# Fitting a helical minibinder to a hydrophobic site with a polar rim

A protein surface that mixes oily and polar groups sets a binder two tasks at once: to cover the nonpolar side chains closely, and to leave the polar ones with either water or a new partner. The site considered here, on ABC-three component system middle component 6 from an unclassified Microbacterium, places phenylalanine, leucine, methionine and valine beside serine, aspartate and arginine.

The target sequence, which may be one domain of the protein: MILPDKYTPASDSLLGQGAQMLADRPTDESTVSETWVRFSARYPDAPFDRFLEAMSLLFMLGAVRFELGTLRWSTHEA

The starting design, a minibinder of 79 residues: MSKKSKEEIIKILKELIEFIKEVFEEAIKELKERKKKADEDEIVKEKIEESEKSVERGYKKVIKNIKKFLEAVEKELEN

Co-folded model of the target and the binder:
């Protein structure tokens, strides 16, 4: 479920998981492996395709891009 | 939805496919590097190989879904 609702709490929704991934970003840059490890720690039952769905959401929002072998996170937070 | 808006959505979806491919390739590269470091530990190597298969399945599923959406938008553009 992309959005939280009565039967899908925010922690199980794609939007909620993407928002948490963005909130958890450590610096302007991280490796794919570091990001996957952190996502898996928060969502131990989430498979890799769920991770890619969350990454897709953040990419489409302009929050992350891939550059020079790493993920680059947006610093424009306000 | 205008023709121009549909063309921009198609462009973004193609860029998304490339982004997901890059993420996938980096994930696989890291797993292969860890497998080399595991050299003689067959239990660790089997775990890494299971992870490779899971990553490949997840990639194929996500790419298939994005391409299905891309094809639907392209079909609407023909109308």
């Amino acid at each position: 479920m992309i959005l939280p609702d009565k039967y899908t709490p925010a922690s199980d929704s794609l939007l909620g998981q993407g928002a948490q991934m963005l909130a958890d970003r450590p610096t302007d840059e991280s490796t794919v492996s570091e990001t996957w490890v952190r996502f898996s720690a928060r969502y131990p039952d989430a498979p890799f395709d769920r991770f890619l769905e969350a990454m897709s959401l953040l990419f489409m929002l302009g929050a992350v891009r891939f550059e020079l072998g790493t993920l680059r996170w947006s610093t424009h937070e306000a | 939805m205008s023709k121009k808006s549909k063309e921009e959505i198609i462009k973004i979806l193609k860029e998304l496919i490339e982004f997901i491919k890059e993420v996938f390739e980096e994930a696989i590269k890291e797993l292969k590097e860890r497998k080399k470091k595991a050299d003689e530990d067959e239990i660790v190597k089997e775990k890494i190989e299971e992870s490779e298969k899971s990553v490949e399945r997840g990639y194929k599923k996500v790419i298939k879904n994005i391409k299905k959406f891309l094809e639907a938008v392209e079909k609407e553009l023909e109308n």

All structures and binding outcomes here are computational estimates, and none has been measured.

The binder meets the site with two helices. On the first, Leu16, Phe19, Ile20 and Val23 form a nonpolar stripe that runs from the target's Phe59 and Met60 toward its Val32. The second helix reaches the target's Phe48, Asp49 and Leu52. Each variant is built from, and compared with, the best design so far, called the reference. Replacements are always in the binder.

1. Taken on its own, A27Q is predicted to favor binding strongly. Ala27, on the first helix, rests against the target's Phe48, and glutamine keeps that contact while adding length and a polar amide. Farther along, the binder's Arg34 gains a hydrogen bond to the target's Ser33. The longer side chain may help seat this end of the helix where aromatic and polar surfaces meet. This variant becomes the reference.

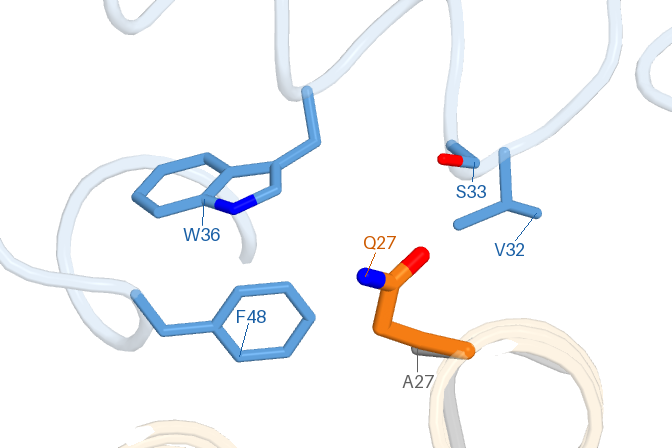
A27Q beside target Val32, Ser33, Trp36 and Phe48, with the old side chain in gray, the new one in orange and target residues in blue. Only one of the repeated predictions is pictured each time, with dashes for its possible hydrogen bonds; the discussion ignores those that don't recur across predictions.

2. Versus the reference, E15W+E22I is predicted to bind far worse. The binder's Glu15 and Glu22 lie against the target's Phe59 and Phe66, respectively. Hydrophobic replacements might seem natural partners for those rings, yet the variant cannot be placed reliably on the target. Glutamate may suit these positions because its methylene groups can touch a ring while its charge stays in water.

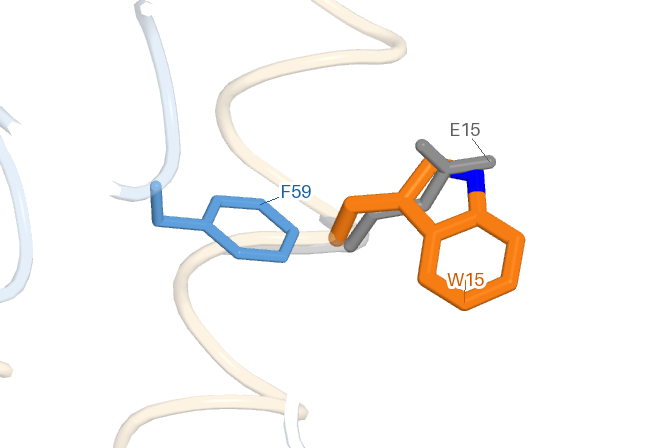
E15W near target Phe59, with the variant laid onto the earlier design's pose.

3. L16H+V55M, applied to this binder, yields a much looser predicted complex. The binder's Leu16 contacts the target's Ser56, Phe59 and Met60; histidine trades Met60 for Met55 and hydrogen bonds to Ser56. On the second helix, the new methionine keeps valine's contact with target Phe48 and adds Trp36. The binder shifts, however, and its Phe19 loses target Val64 and Arg65. Binder Glu15 gives up target Phe59 for a salt bridge with Arg65, but binder Lys11 also approaches that like charge. The added contacts apparently do not repay the disturbance.

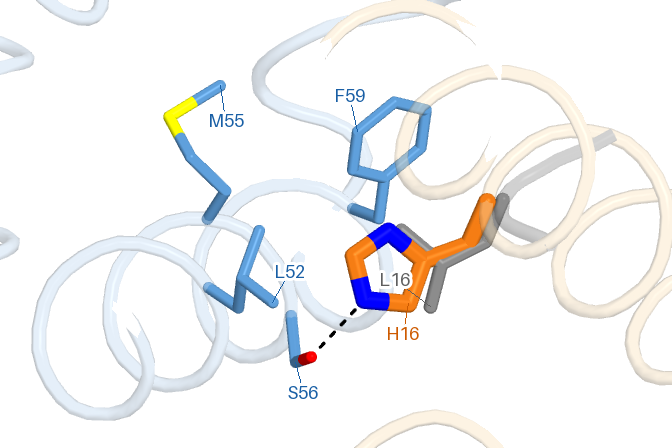
L16H among target Leu52, Met55, Ser56 and Phe59, with the old binder laid onto the new pose.

4. Following Q27Y+Y59K, the complex shows greatly impaired predicted binding. In the reference, binder Gln27 sits against target Phe48, while binder Tyr59 only grazes target Leu52. No dependable arrangement emerges for the variant. Tyrosine may be too bulky at 27, or losing the ring at 59 may unsettle the binder's own packing.

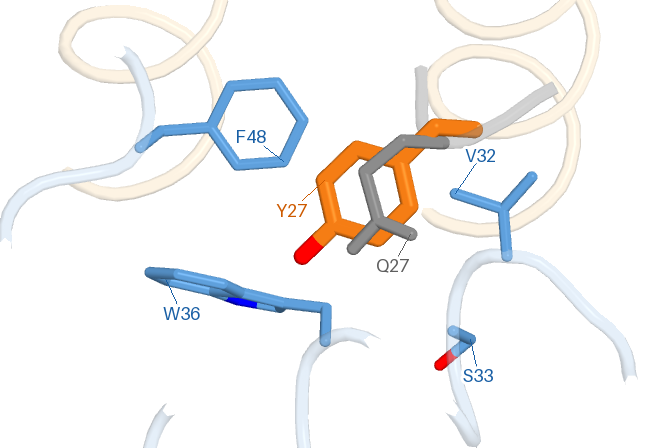
Q27Y near target Val32, Ser33, Trp36 and Phe48, with the variant laid onto the earlier design's pose.

5. Taken as a pair, L16V+S54T is expected to disfavor binding heavily. Binder Leu16 spans target Ser56, Phe59 and Met60, whereas binder Ser54 hardly reaches target Phe48, and the variant's position on the target is uncertain. Valine is shorter than leucine and could leave a gap. Both new residues also branch at the beta carbon, which helices generally accommodate less well.

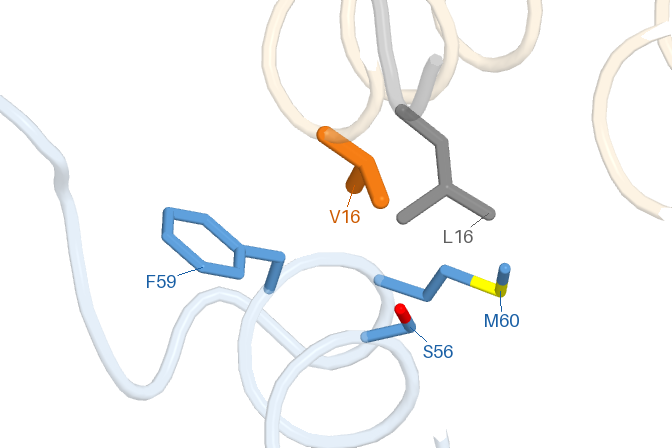
L16V beside target Ser56, Phe59 and Met60.

6. Against the reference, E26L+I66M is computed to bind much worse. Binder Glu26 lies on target Val32 and Phe66, and binder Ile66 just brushes target Ser56. Leucine looks compatible with the nonpolar neighbors of position 26, but the variant has no well-defined bound structure. The contacts do not explain the loss.

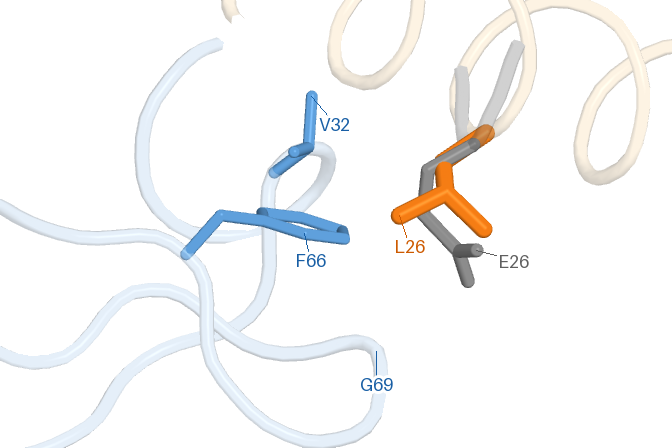
E26L beside target Val32, Phe66 and Gly69.

7. Applied to the reference, L16Y+E30K is predicted to yield a far looser binder. Tyrosine keeps leucine's contacts with target Ser56 and Phe59, exchanges Met60 for Met55, and hydrogen bonds to the backbone of Leu52. Binder position 30 only skims target Ser33 before and after. As with histidine at 16, the binder moves: its Phe19 loses target Val64 and Arg65, its Glu15 loses target Phe59, and its Lys11 nears target Arg65. Binder Ile12 picks up target Phe59 and Met60, evidently too little to compensate. The repeated shift suggests that a ring at 16 displaces the helix.

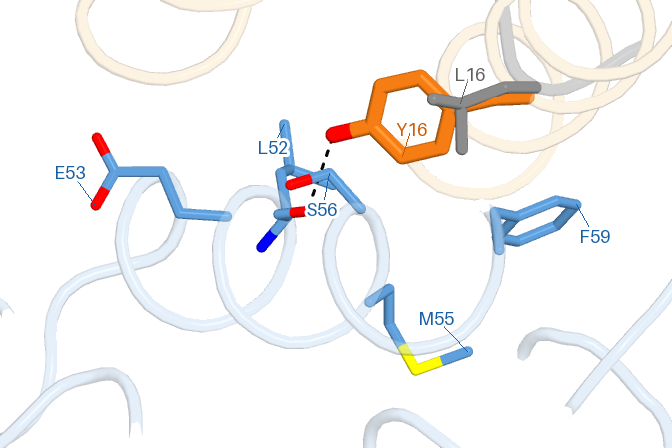
L16Y among target Leu52, Glu53, Met55, Ser56 and Phe59, with the old binder laid onto the new pose.

8. After G58H, the modelled complex shows severely impaired binding. Gly58, on the binder's second helix, makes only glancing contact with target Asp49 and Leu52, and with histidine there no convincing fit is found. A residue with little contact need not have room to grow: the absence of a side chain may be what lets this helix approach.

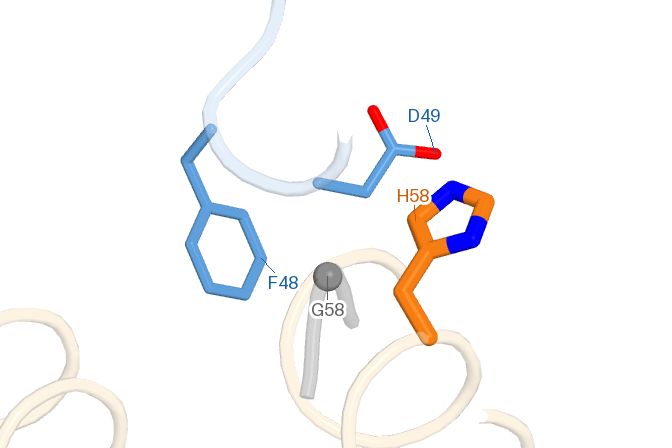
G58H beside target Phe48 and Asp49.

9. By itself, E15D is predicted to disfavor binding sharply. Binder Glu15 leans on target Phe59, whereas the aspartate variant cannot be positioned with confidence. The charge is unchanged and only a methylene group is removed, so the likely costs are reduced reach toward the ring and aspartate's weaker tendency to form a helix.

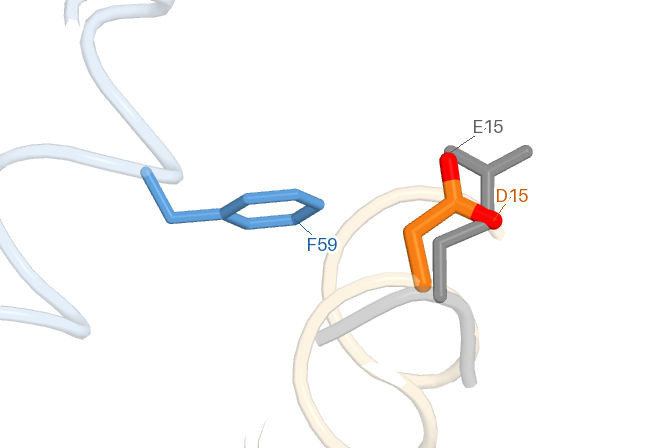
E15D near target Phe59, with the variant laid onto the earlier design's pose.

10. Compared with the reference, L16N is expected to bind far worse. Asparagine is not much smaller than leucine, but it offers a polar amide where leucine meets target Ser56, Phe59 and Met60, and no trustworthy complex results. This variant isolates position 16, and it suggests that nonpolar packing matters more there than a possible hydrogen bond to the serine.

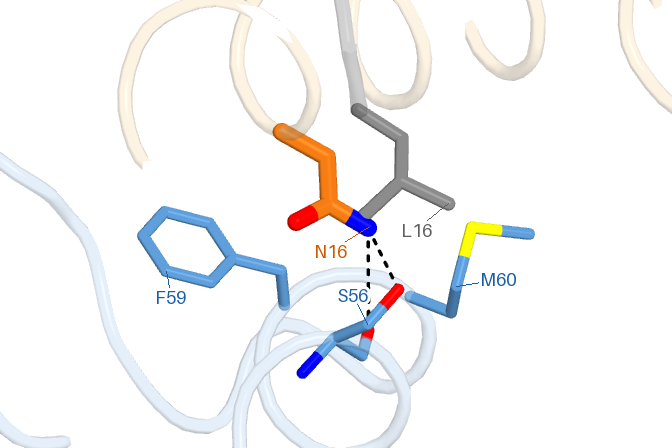
L16N beside target Ser56, Phe59 and Met60.

11. I20F, introduced into this binder, yields much weaker predicted binding. Binder Ile20 nestles against Leu52 and Ser56 on a target helix. Phenylalanine preserves the nonpolar character, yet leaves the binding mode unresolved. The space between the helices probably cannot take a larger, rigid ring.

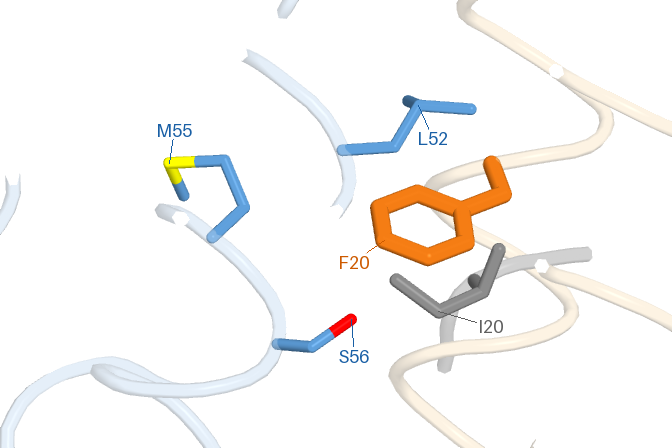
I20F beside target Leu52, Met55 and Ser56.

12. Following F19E, computed binding is greatly impaired. Phe19 has the broadest reach of any binder residue, touching target Met55, Phe59, Val64, Arg65, Phe66 and Leu71 where a helix meets the strands. The glutamate variant finds no reliable seat. Burying a carboxylate in this mostly oily pocket probably costs more than any attraction to the arginine could return.

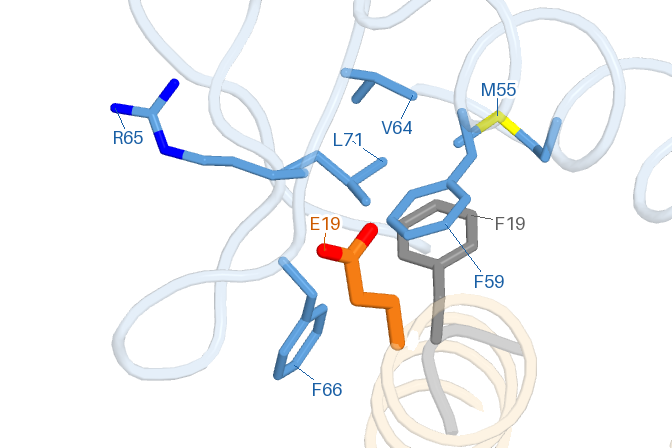
F19E among target Met55, Phe59, Val64, Arg65, Phe66 and Leu71, with the variant laid onto the earlier design's pose.

13. Taken together, K61E+V62I is predicted to disfavor binding strongly. Binder Lys61 forms a salt bridge with target Asp49, and binder Val62 sits against target Asp49 and Leu52. The variant's placement is uncertain. Turning an attraction into a repulsion is a plausible cause, although isoleucine's extra bulk could also contribute.

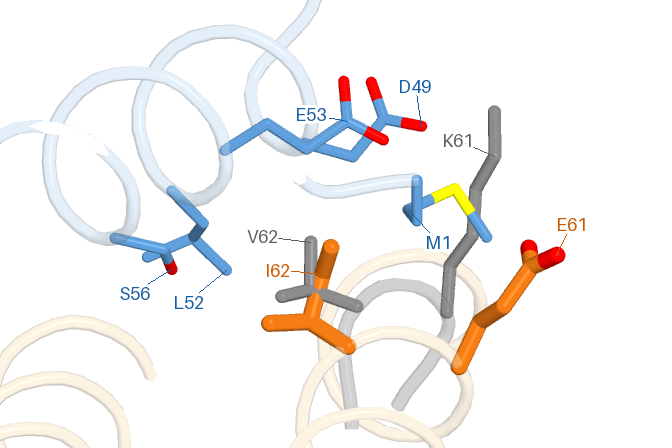
K61E+V62I near target Met1, Asp49, Leu52, Glu53 and Ser56.

14. Versus the reference, F19I is modelled as binding much worse. Unlike glutamate, isoleucine matches the oily character of the pocket around target Met55, Phe59, Phe66 and Leu71, but it too gives no credible complex. Hydrophobicity alone seems insufficient, and the pocket probably needs the length and flat face of phenylalanine.

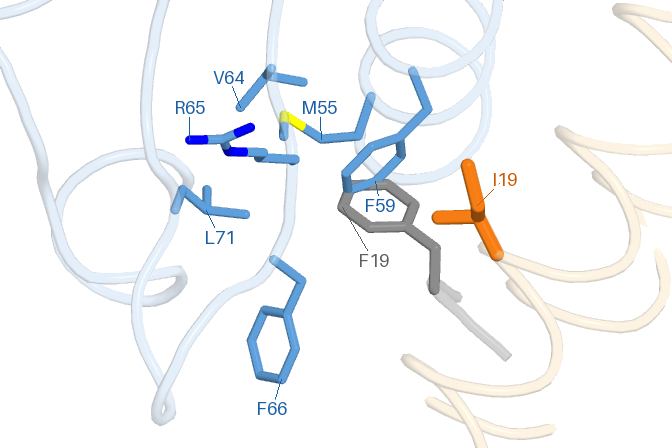
F19I among target Met55, Phe59, Val64, Arg65, Phe66 and Leu71.

15. V23F+Q27L, applied to the reference, is expected to yield a far looser binder. Binder Val23 fits against target Val32 and Leu52, and binder Gln27 against target Phe48. With both replaced, the chains have no clear way to meet. The ring may overfill a valine-sized space, while leucine removes the amide at 27, and the two effects cannot be separated here.

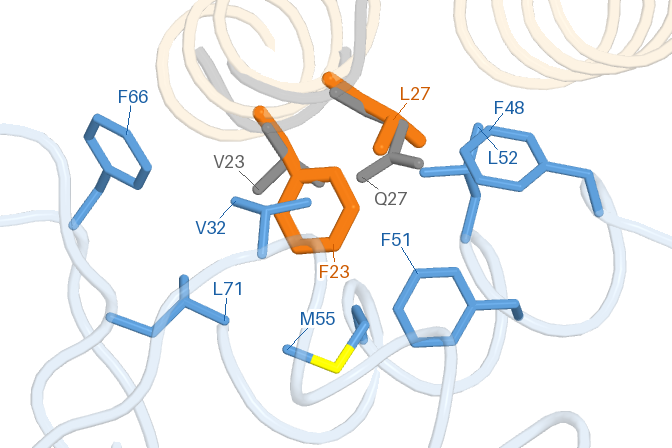
V23F+Q27L among target Val32, Phe48, Phe51, Leu52, Met55, Phe66 and Leu71.

16. Following I12K+E26A, the complex shows improved predicted binding. Binder Ile12 has no consistent contact with the target, whereas lysine lies against target Phe59 and Met60, presumably using its long hydrocarbon stem while its charge remains solvated. Alanine at 26 keeps glutamate's contacts with target Val32 and Phe66, removes a charge beside them and favors helix formation. Either replacement, or both, may account for the gain. Both join A27Q in the new reference.

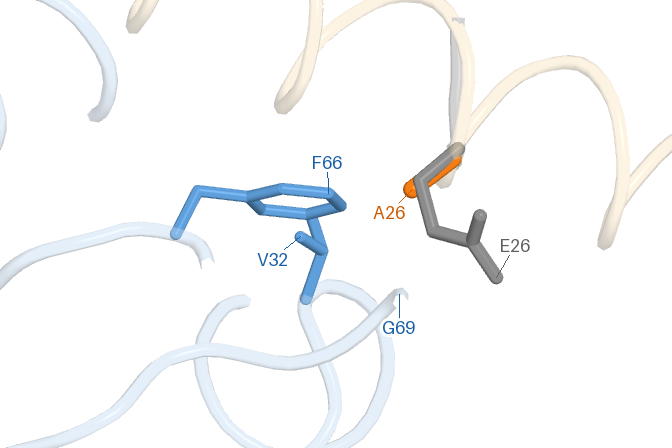
E26A beside target Val32, Phe66 and Gly69.

17. In combination, L16P+F19W is computed to disfavor binding heavily. Binder Leu16 and Phe19 both contact target Phe59, anchoring adjacent parts of the nonpolar patch, and the variant has no dependable bound arrangement. Proline lacks the backbone hydrogen-bond donor that a helix needs and may kink it, while tryptophan may be too large for the pocket.

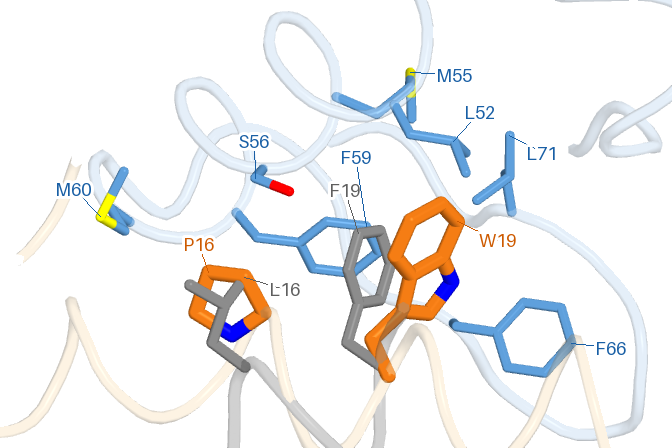
L16P+F19W among target Leu52, Met55, Ser56, Phe59, Met60, Phe66 and Leu71.

18. Relative to the reference, E30R+V62L is predicted to bind far worse. Binder Glu30 rests on target Ser33, and binder Val62 on target Asp49 and Leu52; the variant's contacts cannot be assigned reliably. Arginine could repel the binder's own Arg34 a turn away, or leucine could crowd the second helix's contact. Crowding would agree with the earlier V62I variant, though neither tests position 62 alone.

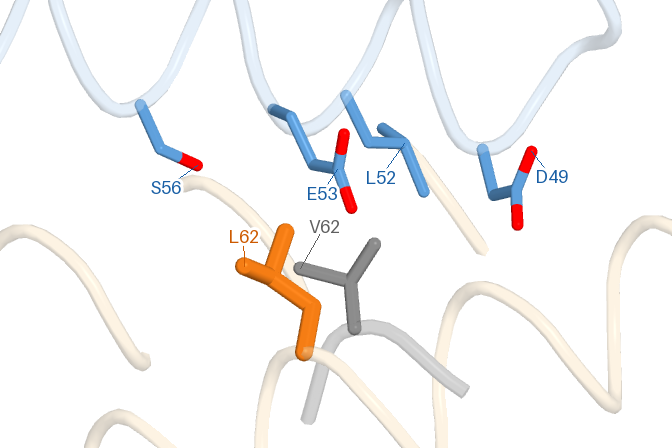
V62L beside target Asp49, Leu52, Glu53 and Ser56.

The best design overall is variant 16, which carries I12K+E26A+A27Q and is predicted to bind far better than the starting design. Its interface is modelled with confidence, and in it binder Gln27 also touches target Ser33 and hydrogen bonds to that residue's backbone.

Its sequence: MSKKSKEEIIKKLKELIEFIKEVFEAQIKELKERKKKADEDEIVKEKIEESEKSVERGYKKVIKNIKKFLEAVEKELEN

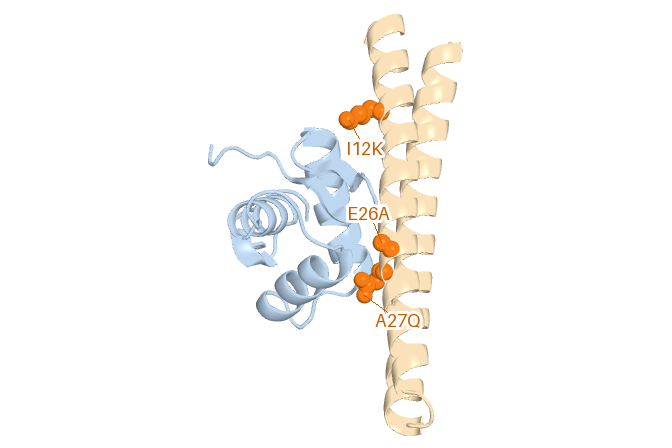
The whole final complex, with the target in pale blue, the binder in pale orange and the side chains changed by I12K+E26A+A27Q as orange spheres.

For this target, the predictions favor a helix with a closely sized nonpolar stripe. That means phenylalanine at 19 in the pocket between the target's helix and strands, leucine at 16 against target Phe59 and Met60, and isoleucine at 20 and valine at 23 over target Leu52. Around the stripe they favor long side chains with polar tips, most clearly glutamine at 27 beside target Phe48 and Ser33, and glutamate at 15 on target Phe59. Lysine at 12 and alanine at 26 are favored as a pair. On the second helix, the preferred design keeps glycine at 58, lysine at 61 opposite target Asp49, and valine at 62. The evidence for positions 23, 61 and 62 comes only from paired replacements.

The predictions argue against rings at 16, 20 or 58, polar groups at 16 or 19, and shorter side chains at 15 or 19. Less directly, they also argue against proline in the contact helix, a negative charge facing target Asp49, and new hydrogen bonds that come at the price of disturbing the binder's Phe19 in its pocket.